# Engineering a nanobody against TusD

The target is TusD, a DsrE-family component of the TusBCD sulfur relay complex from Succinivibrio.

Target sequence: MKVLVIIKSPPASQVVHEIATNTIGQLCSNSDVEISGIFFTDSSVSLSSKGICQISSLCNLQENYLKISKNMSIPLFVCGRAFMEQGLAKENICDGFVLSGNMELSMLICSTDKILEF

Starting nanobody, numbered sequentially along the chain: EVQLLESGGGEVQPGGSLRLSCAASGFTVKLNIMSWYRQAPGKQREWVSHILPVGSTEYAESVKGRFTISRDNAKNTLYLQMSSLRAEDTAVYYCARRIATDDPENAVWGQGTLVTVKP

Here is the predicted structure of the unmutated complex.
Amino acid sequence: MKVLVIIKSPPASQVVHEIATNTIGQLCSNSDVEISGIFFTDSSVSLSSKGICQISSLCNLQENYLKISKNMSIPLFVCGRAFMEQGLAKENICDGFVLSGNMELSMLICSTDKILEF
Amino acid sequence: EVQLLESGGGEVQPGGSLRLSCAASGFTVKLNIMSWYRQAPGKQREWVSHILPVGSTEYAESVKGRFTISRDNAKNTLYLQMSSLRAEDTAVYYCARRIATDDPENAVWGQGTLVTVKP
Repeated sequence: MKVLVIIKSPPASQVVHEIATNTIGQLCSNSDVEISGIFFTDSSVSLSSKGICQISSLCNLQENYLKISKNMSIPLFVCGRAFMEQGLAKENICDGFVLSGNMELSMLICSTDKILEF
Repeated sequence: EVQLLESGGGEVQPGGSLRLSCAASGFTVKLNIMSWYRQAPGKQREWVSHILPVGSTEYAESVKGRFTISRDNAKNTLYLQMSSLRAEDTAVYYCARRIATDDPENAVWGQGTLVTVKP
């Protein structure tokens, strides 16, 4: 079963991100489940920026998503439109995140059995 | 440290085939936008192909149908299978990790591998 995880919540929504990362961890421990990607959009996109690390707790959250991605081979996608709409330039994106357009998202959705949103 | 090492270049006759490899370290190929570029002598570097984390591929019109981009996630390696090679394919070929499909400014580049198609 392929699962797409969409993250919408602002970085400061600590409880939502704890639930999200715990849920991802539980799905990764299930051999019948493959997470096809984690897609950051809406208010969450600033988690992908280098500047988030000026705030220690948010830097720790960014590092947590990066570790999940590396350890579980799950790509981290960022909505390019939402990223730019928050006034962030492409060079502000942190290593490990990929800016994505509508075509990449459509490909993910079409190949996914279930979508989880946080 | 992020590194890309291209190999597999060489001399080939027109109509021949070569397979280029790009070994990556310091990051995971499957999780990134990976691209091939080439630069002929005296010309600007031009995009050849990319593969997205989702597996979608695209090709420059000049190589479509002759070149195939692929990756081996177990070896963390990107490939370019080139066939039906022509003299105009002579170039230094570069592997690149991209942040977005339309922004080469933030790419990480390999040092390149030379492909020569002899007339």

All structures and effects on binding described here are computed predictions, not measurements.

## Trial 1: I33T and D103T

The starting nanobody is the first baseline. I33T replaces a CDR1 isoleucine resting on target Val98, and D103T a CDR3 aspartate lying against target Lys90. The binder bearing both is predicted to stick far less well than the baseline.

No reliable binding geometry emerges. Threonine may be too small and polar to cover Val98, but either substitution could be responsible. Neither is kept.

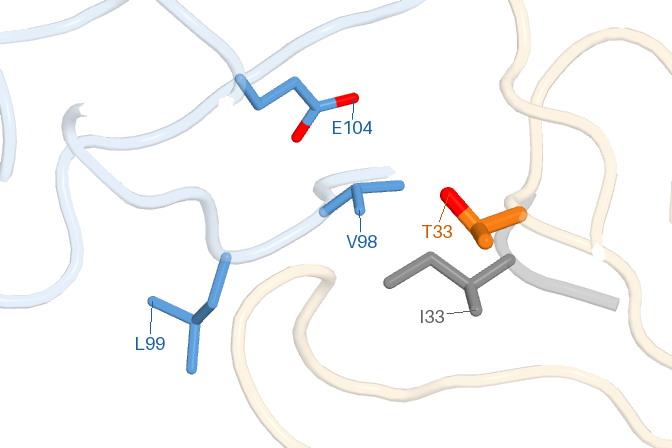
I33T near target Val98, Leu99 and Glu104, with the old side chain gray, the new one orange and target residues blue. Only one of the repeated predictions is pictured each time, with dashes for its possible hydrogen bonds; the text counts only contacts that most of the models share.

## Trial 2: L31H and I99P

L31H alters a CDR1 leucine touching target Ser73, Ile74 and Pro75. I99P alters a CDR3 isoleucine that contacts target Ile93 and Leu99 and shares a backbone hydrogen bond with the latter. The modelled interaction suffers greatly, and the baseline stays.

The variant cannot be placed with confidence. Proline lacks an amide hydrogen and restricts the backbone, so it may disrupt that pairing, although histidine could also contribute.

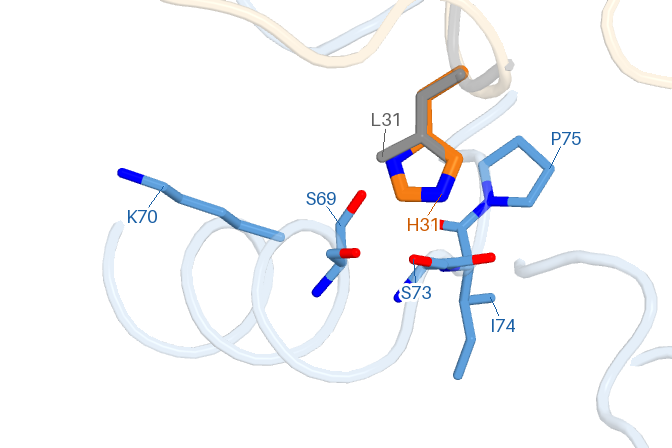
L31H laid onto the earlier design's pose, near target Ser73, Ile74 and Pro75.

## Trial 3: K30H

K30H changes a CDR1 lysine that only grazes target Ser73. The predicted binding outlook is negative, so the baseline is unchanged.

His30 makes the same marginal contact, which leaves the decline unexplained.

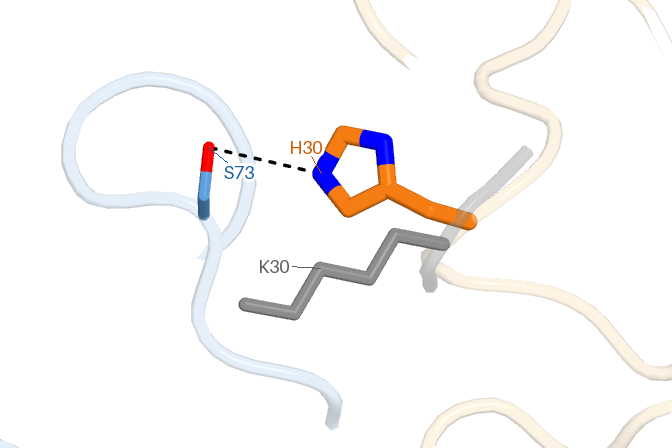
K30H beside target Ser73.

## Trial 4: P53Q

P53Q replaces a CDR2 proline seated against target Pro75 and Phe77. The variant's predicted affinity is much lower than the baseline's.

No convincing complex forms in the prediction. The compact proline ring probably both fits this nonpolar patch and shapes the loop, roles that a flexible, polar glutamine would fill poorly. Pro53 stays.

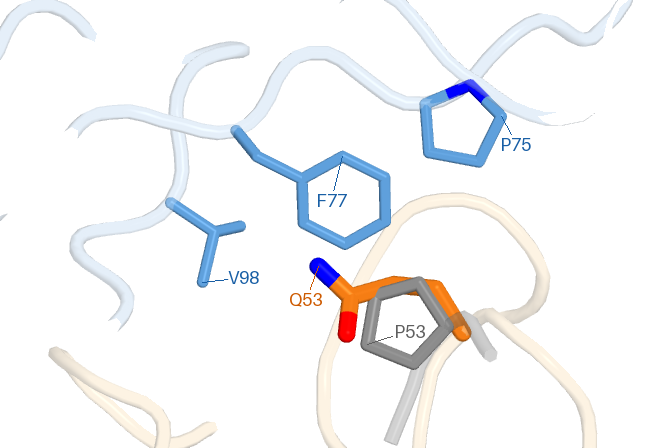
P53Q near target Pro75, Phe77 and Val98.

## Trial 5: L31N and N106R

L31N replaces the leucine lying on target Ser73, Ile74 and Pro75, and N106R a CDR3 asparagine that brushes target Lys90 and Glu91. This binder is expected to hold the target less well than the baseline and is set aside.

Asn31 hydrogen-bonds to the side chain and backbone of target Ser69 and still touches Ser73 and Pro75, but loses Ile74. Binder Arg106 and Lys30 gain hydrogen bonds to the target backbone at Lys90 and Ser73, respectively. Polar groups must shed water to form such bonds, so the gains may not repay the lost hydrophobic contact.

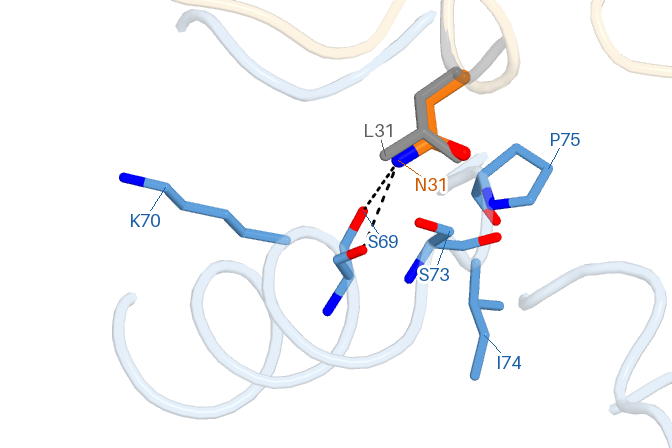
L31N near target Ser69, Ser73, Ile74 and Pro75.

## Trial 6: K30H and N32Y

K30H and N32Y change CDR1 residues that make only glancing contact with target Ser73 and Val98, respectively. The predicted interaction benefits, and this variant becomes the baseline.

Tyr32 hydrogen-bonds to target Asp95 and lies against Gly96, while His30 settles on target Ser73 and Pro75. Binder Pro53 now reaches target Val98, and binder Val54 reaches target Met107, although binder Glu105 approaches the like charge of target Glu91. Since K30H alone is unfavorable, tyrosine probably drives the gain, its ring covering the surface that glycine leaves open.

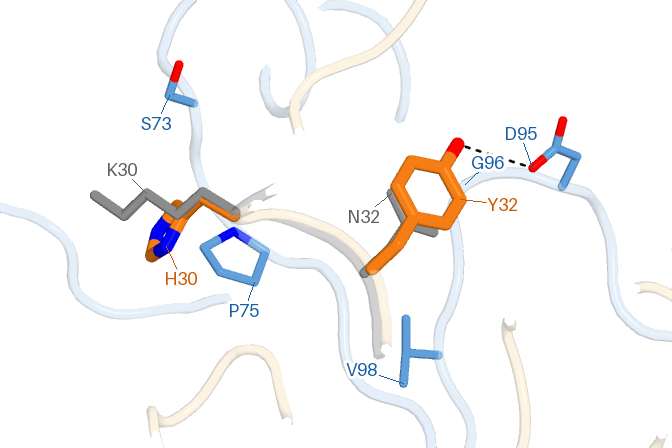
N32Y and K30H near target Ser73, Pro75, Asp95 and Gly96.

## Trial 7: Y32H and P53T

Y32H replaces the tyrosine engaging target Asp95 and Gly96, and P53T the proline on target Pro75, Phe77 and Val98. The computed binding outlook is strongly negative, and both are discarded.

The binder's placement becomes uncertain. Histidine may fall short of Asp95 and threonine may loosen CDR2, but their effects cannot be separated.

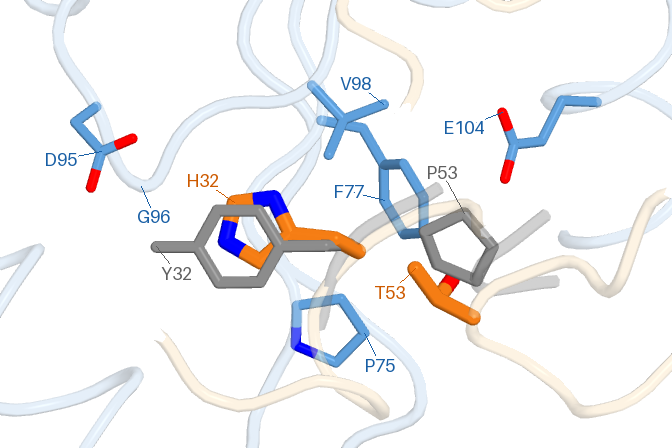
P53T and Y32H near target Pro75, Phe77, Asp95 and Gly96.

## Trial 8: Y32E

Y32E alone changes the tyrosine that bonds to target Asp95 and covers Gly96. The modelled affinity falls far below the baseline's.

No dependable pose is found. Glutamate removes the ring and the hydrogen-bond donor, and its charge probably repels Asp95. Tyr32 is retained.

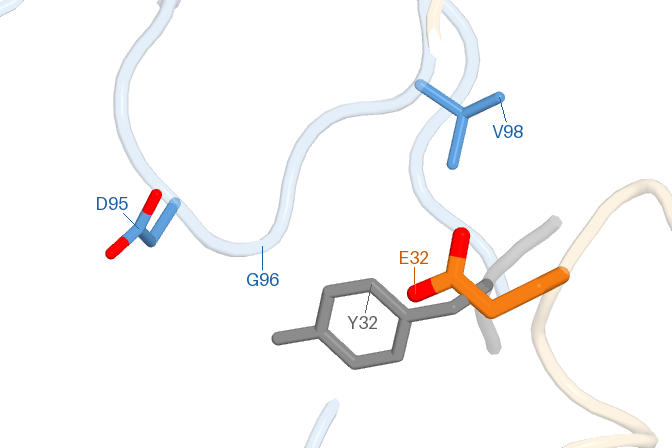
Y32E near target Asp95, Gly96 and Val98.

## Trial 9: P53R

P53R puts arginine in place of the proline contacting target Pro75, Phe77 and Val98. The resulting binder is predicted to stick much more weakly than the baseline and is dropped.

Its bound arrangement is unresolved. As with glutamine, a long polar side chain seems ill suited to this nonpolar patch.

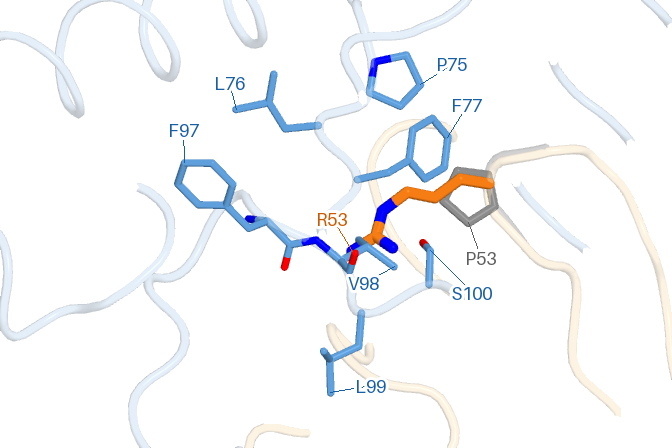
P53R laid onto the earlier design's pose, near target Pro75, Phe77 and Val98.

## Trial 10: R97K and T101P

In CDR3, R97K changes an arginine salt-bridged to target Asp95, and T101P a threonine with no lasting target contact. The computed interaction benefits, and both substitutions join the baseline.

Lys97 preserves the salt bridge, while Pro101 just skims target Leu99. Proline may stiffen the loop in a useful shape, or lysine may fit better beside Asp95. The contacts do not decide between these readings.

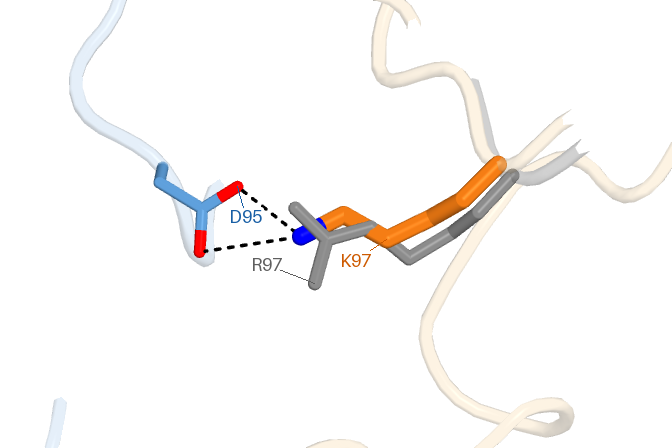
R97K beside target Asp95.

## Trial 11: H30R and A100D

H30R replaces the histidine on target Pro75, and A100D a CDR3 alanine on target Leu99. The predicted outlook for binding is sharply negative, so the baseline stands.

No trustworthy contacts can be read. Pressing a carboxylate against leucine is likely to be costly, though arginine may share the blame.

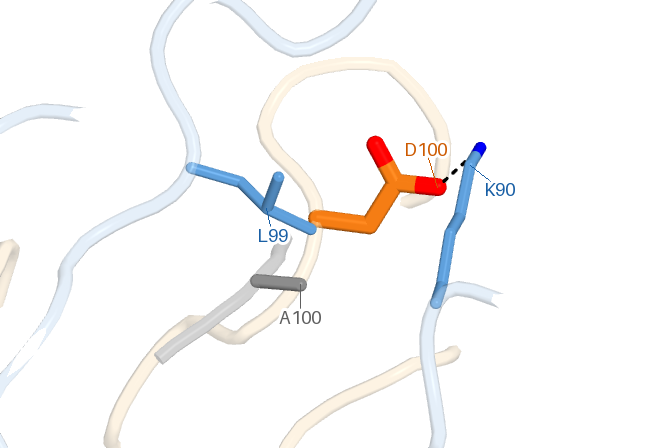
A100D near target Lys90 and Leu99.

## Trial 12: L31I and D102E

L31I changes the leucine on target Ser73, Ile74 and Pro75, and D102E lengthens a CDR3 aspartate that rests against target Lys90 in a salt bridge. The expected affinity is far lower than the baseline's, and neither is adopted.

Ile31 keeps the same partners, but Glu102 loses the salt bridge and hardly meets Lys90. That loss is a plausible cause, although isoleucine's different branching may also matter. Conserving charge does not guarantee conserving geometry.

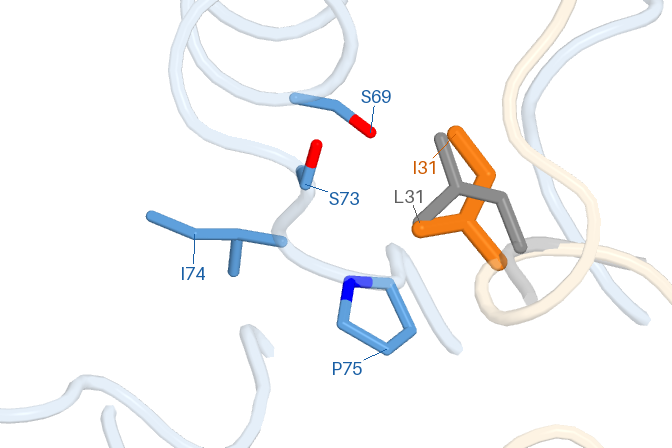
L31I near target Ser73, Ile74 and Pro75.

## Trial 13: Y32F and S56T

Y32F removes the hydroxyl from the tyrosine that bonds to target Asp95 and lies over Asp95 and Gly96. S56T adds a methyl group to a CDR2 serine touching target Met107. The modelled interaction suffers severely, leaving the baseline in place.

The prediction settles on no clear pose. Phenylalanine cannot supply the side-chain hydrogen bond, and threonine may crowd Met107.

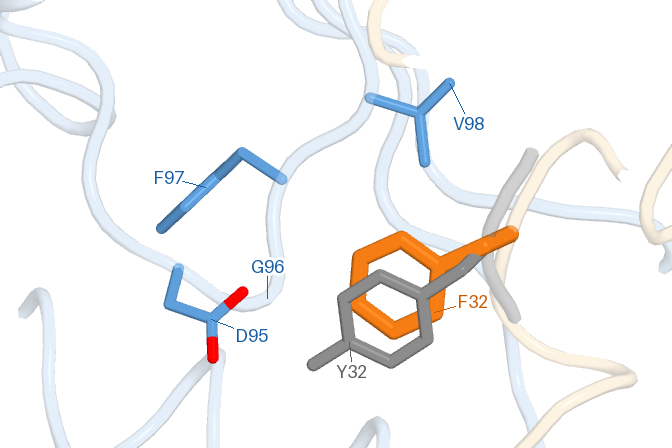
Y32F near target Asp95, Gly96, Phe97 and Val98.

## Trial 14: H30R and V54P

H30R changes the histidine against target Pro75, and V54P a CDR2 valine nestled among target Phe77, Met107 and Leu108. The computed binding outlook is very poor relative to the baseline, which is kept.

The complex is no longer well defined. A proline directly after binder Pro53 may distort CDR2, but H30R also appears in trial 11 and could itself be harmful.

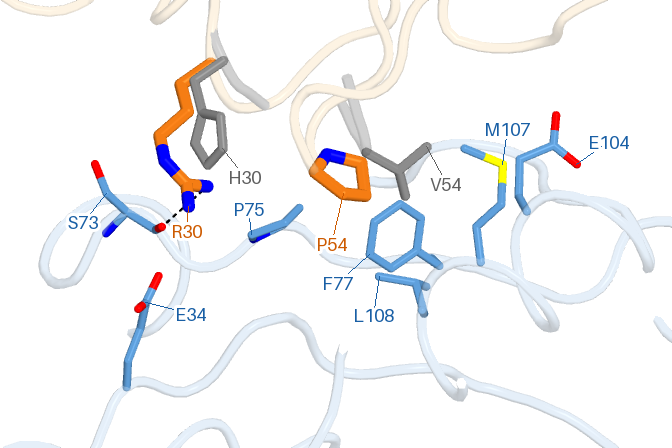
V54P and H30R near target Pro75, Phe77, Met107 and Leu108.

## Trial 15: R98Q

R98Q neutralizes a CDR3 arginine that has no persistent contact with the target. The variant's predicted affinity is higher than the baseline's, and the substitution is carried forward.

Gln98 has no regular partner either, so contacts do not explain the gain. An indirect effect on loop shape or charge is possible.

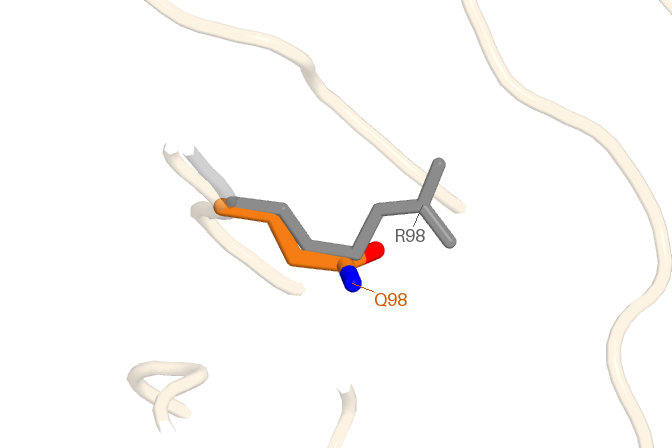
R98Q, with no target residue close enough to be drawn.

## Trial 16: H30Y and K97R

H30Y enlarges the ring touching target Pro75, and K97R restores arginine at the salt bridge with target Asp95. The binder bearing both is predicted to adhere far less well than the baseline and is rejected.

Both positions keep their partners, but binder Tyr32 loses its packing against Asp95. The bulkier arginine might displace it, though this small change hardly accounts for so large a decline.

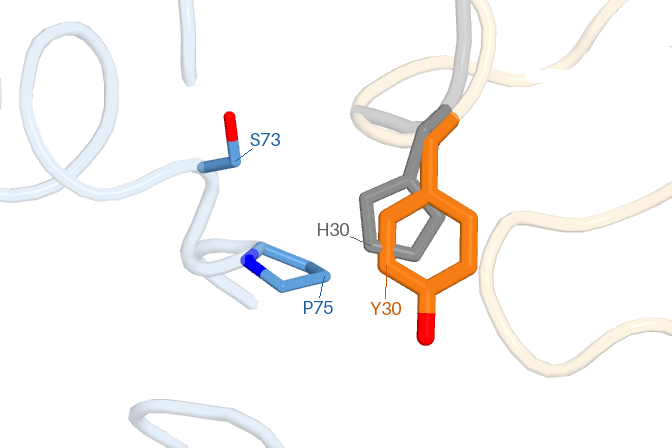
H30Y near target Ser73 and Pro75.

## Trial 17: Y32F and S56N

Y32F again alters the tyrosine on target Asp95 and Gly96, now with S56N at the serine beside target Met107. The predicted interaction suffers heavily, and the baseline is unchanged.

No credible binding mode appears. The similar result in trial 13 suggests that the tyrosine hydroxyl matters, but both trials also replace binder Ser56, so neither isolates it.

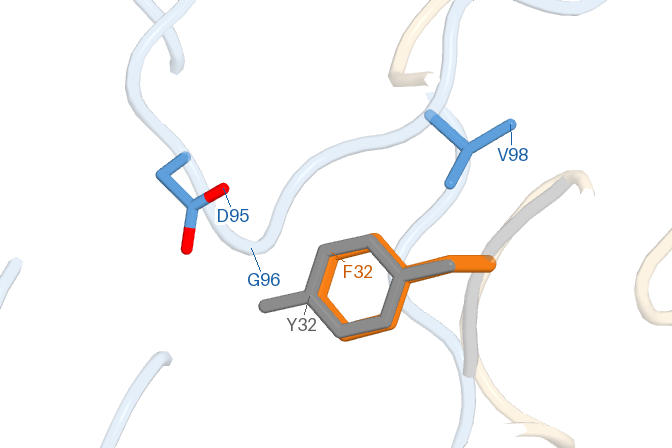
Y32F laid onto the earlier design's pose, near target Asp95, Gly96 and Val98.

## Trial 18: A100L

A100L enlarges the alanine resting on target Leu99. The modelled binding outlook is negative, so alanine stays.

Leu100 touches target Lys90 as well as Leu99, and binder Ile99 gains contact with target Phe97 and Val98. The added contacts do not explain the decline, though accommodating leucine may strain the loop.

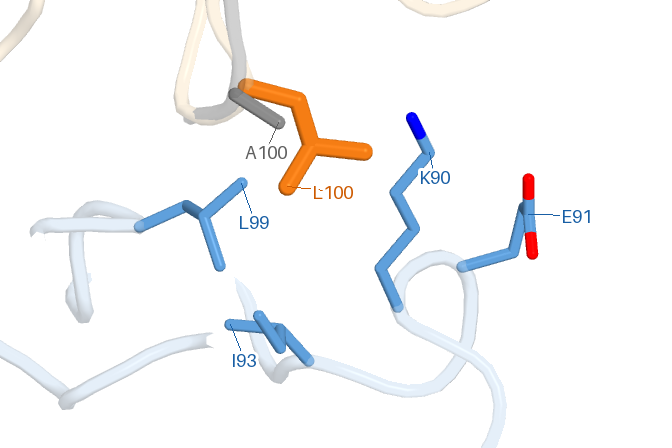
A100L near target Lys90, Glu91, Ile93 and Leu99.

## Trial 19: P53W and V54A

P53W enlarges the residue on target Pro75, Phe77 and Val98, while V54A trims the one touching target Phe77, Glu104, Met107 and Leu108. The computed affinity is much lower than the baseline's, and neither is kept.

The binder has no well-supported position. Tryptophan may be too bulky for its site, while alanine may leave a hydrophobic surface uncovered.

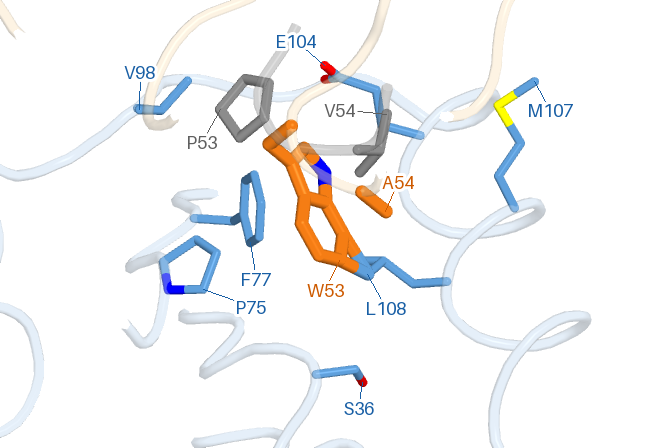
P53W and V54A near target Pro75, Phe77, Met107 and Leu108.

## The final design

The best design is the baseline from trial 15. It carries K30H, N32Y, R97K, R98Q and T101P, and is predicted to bind far better than the starting nanobody, with a confidently modelled interface.

Final sequence: EVQLLESGGGEVQPGGSLRLSCAASGFTVHLYIMSWYRQAPGKQREWVSHILPVGSTEYAESVKGRFTISRDNAKNTLYLQMSSLRAEDTAVYYCAKQIAPDDPENAVWGQGTLVTVKP

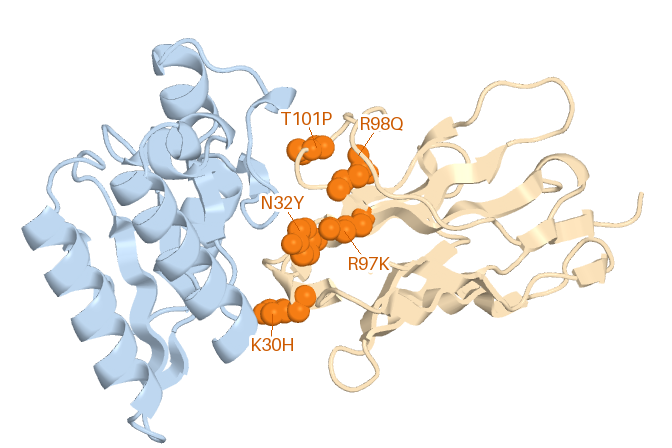
The final complex, with the target pale blue, the binder pale orange and side chains that differ from the start as orange spheres.

## What the target wants from a binder

The predictions favor modestly sized nonpolar side chains on the target's hydrophobic surface: Leu31 on target Ile74 and Pro75, Ile33 on target Val98, Pro53 on target Pro75, Phe77 and Val98, and Val54 on target Phe77, Met107 and Leu108. Binder Leu52 and Ser56 extend this patch to target Glu104 and Met107. In CDR3, they favor Ile99, which touches target Ile93 and pairs with the backbone of target Leu99, followed by a small Ala100.

At target Asp95, the favored partners are a hydrogen-bonding aromatic, Tyr32, and a cation, Lys97. Binder Gln98 is preferred to arginine despite lacking a steady contact, whereas His30 and Pro101 are supported only in combination with other substitutions. Binder Asp102 seems worth keeping, although its salt bridge to target Lys90 is not among the final contacts.

The predictions argue against replacing binder Pro53, placing an acid at position 32 or enlarging Ala100 to leucine. Paired substitutions also caution against losing the Tyr32 hydroxyl, introducing proline at 54 or 99, or making the nonpolar contacts polar. Overall, they favor a match of size and chemistry over simply adding contacts.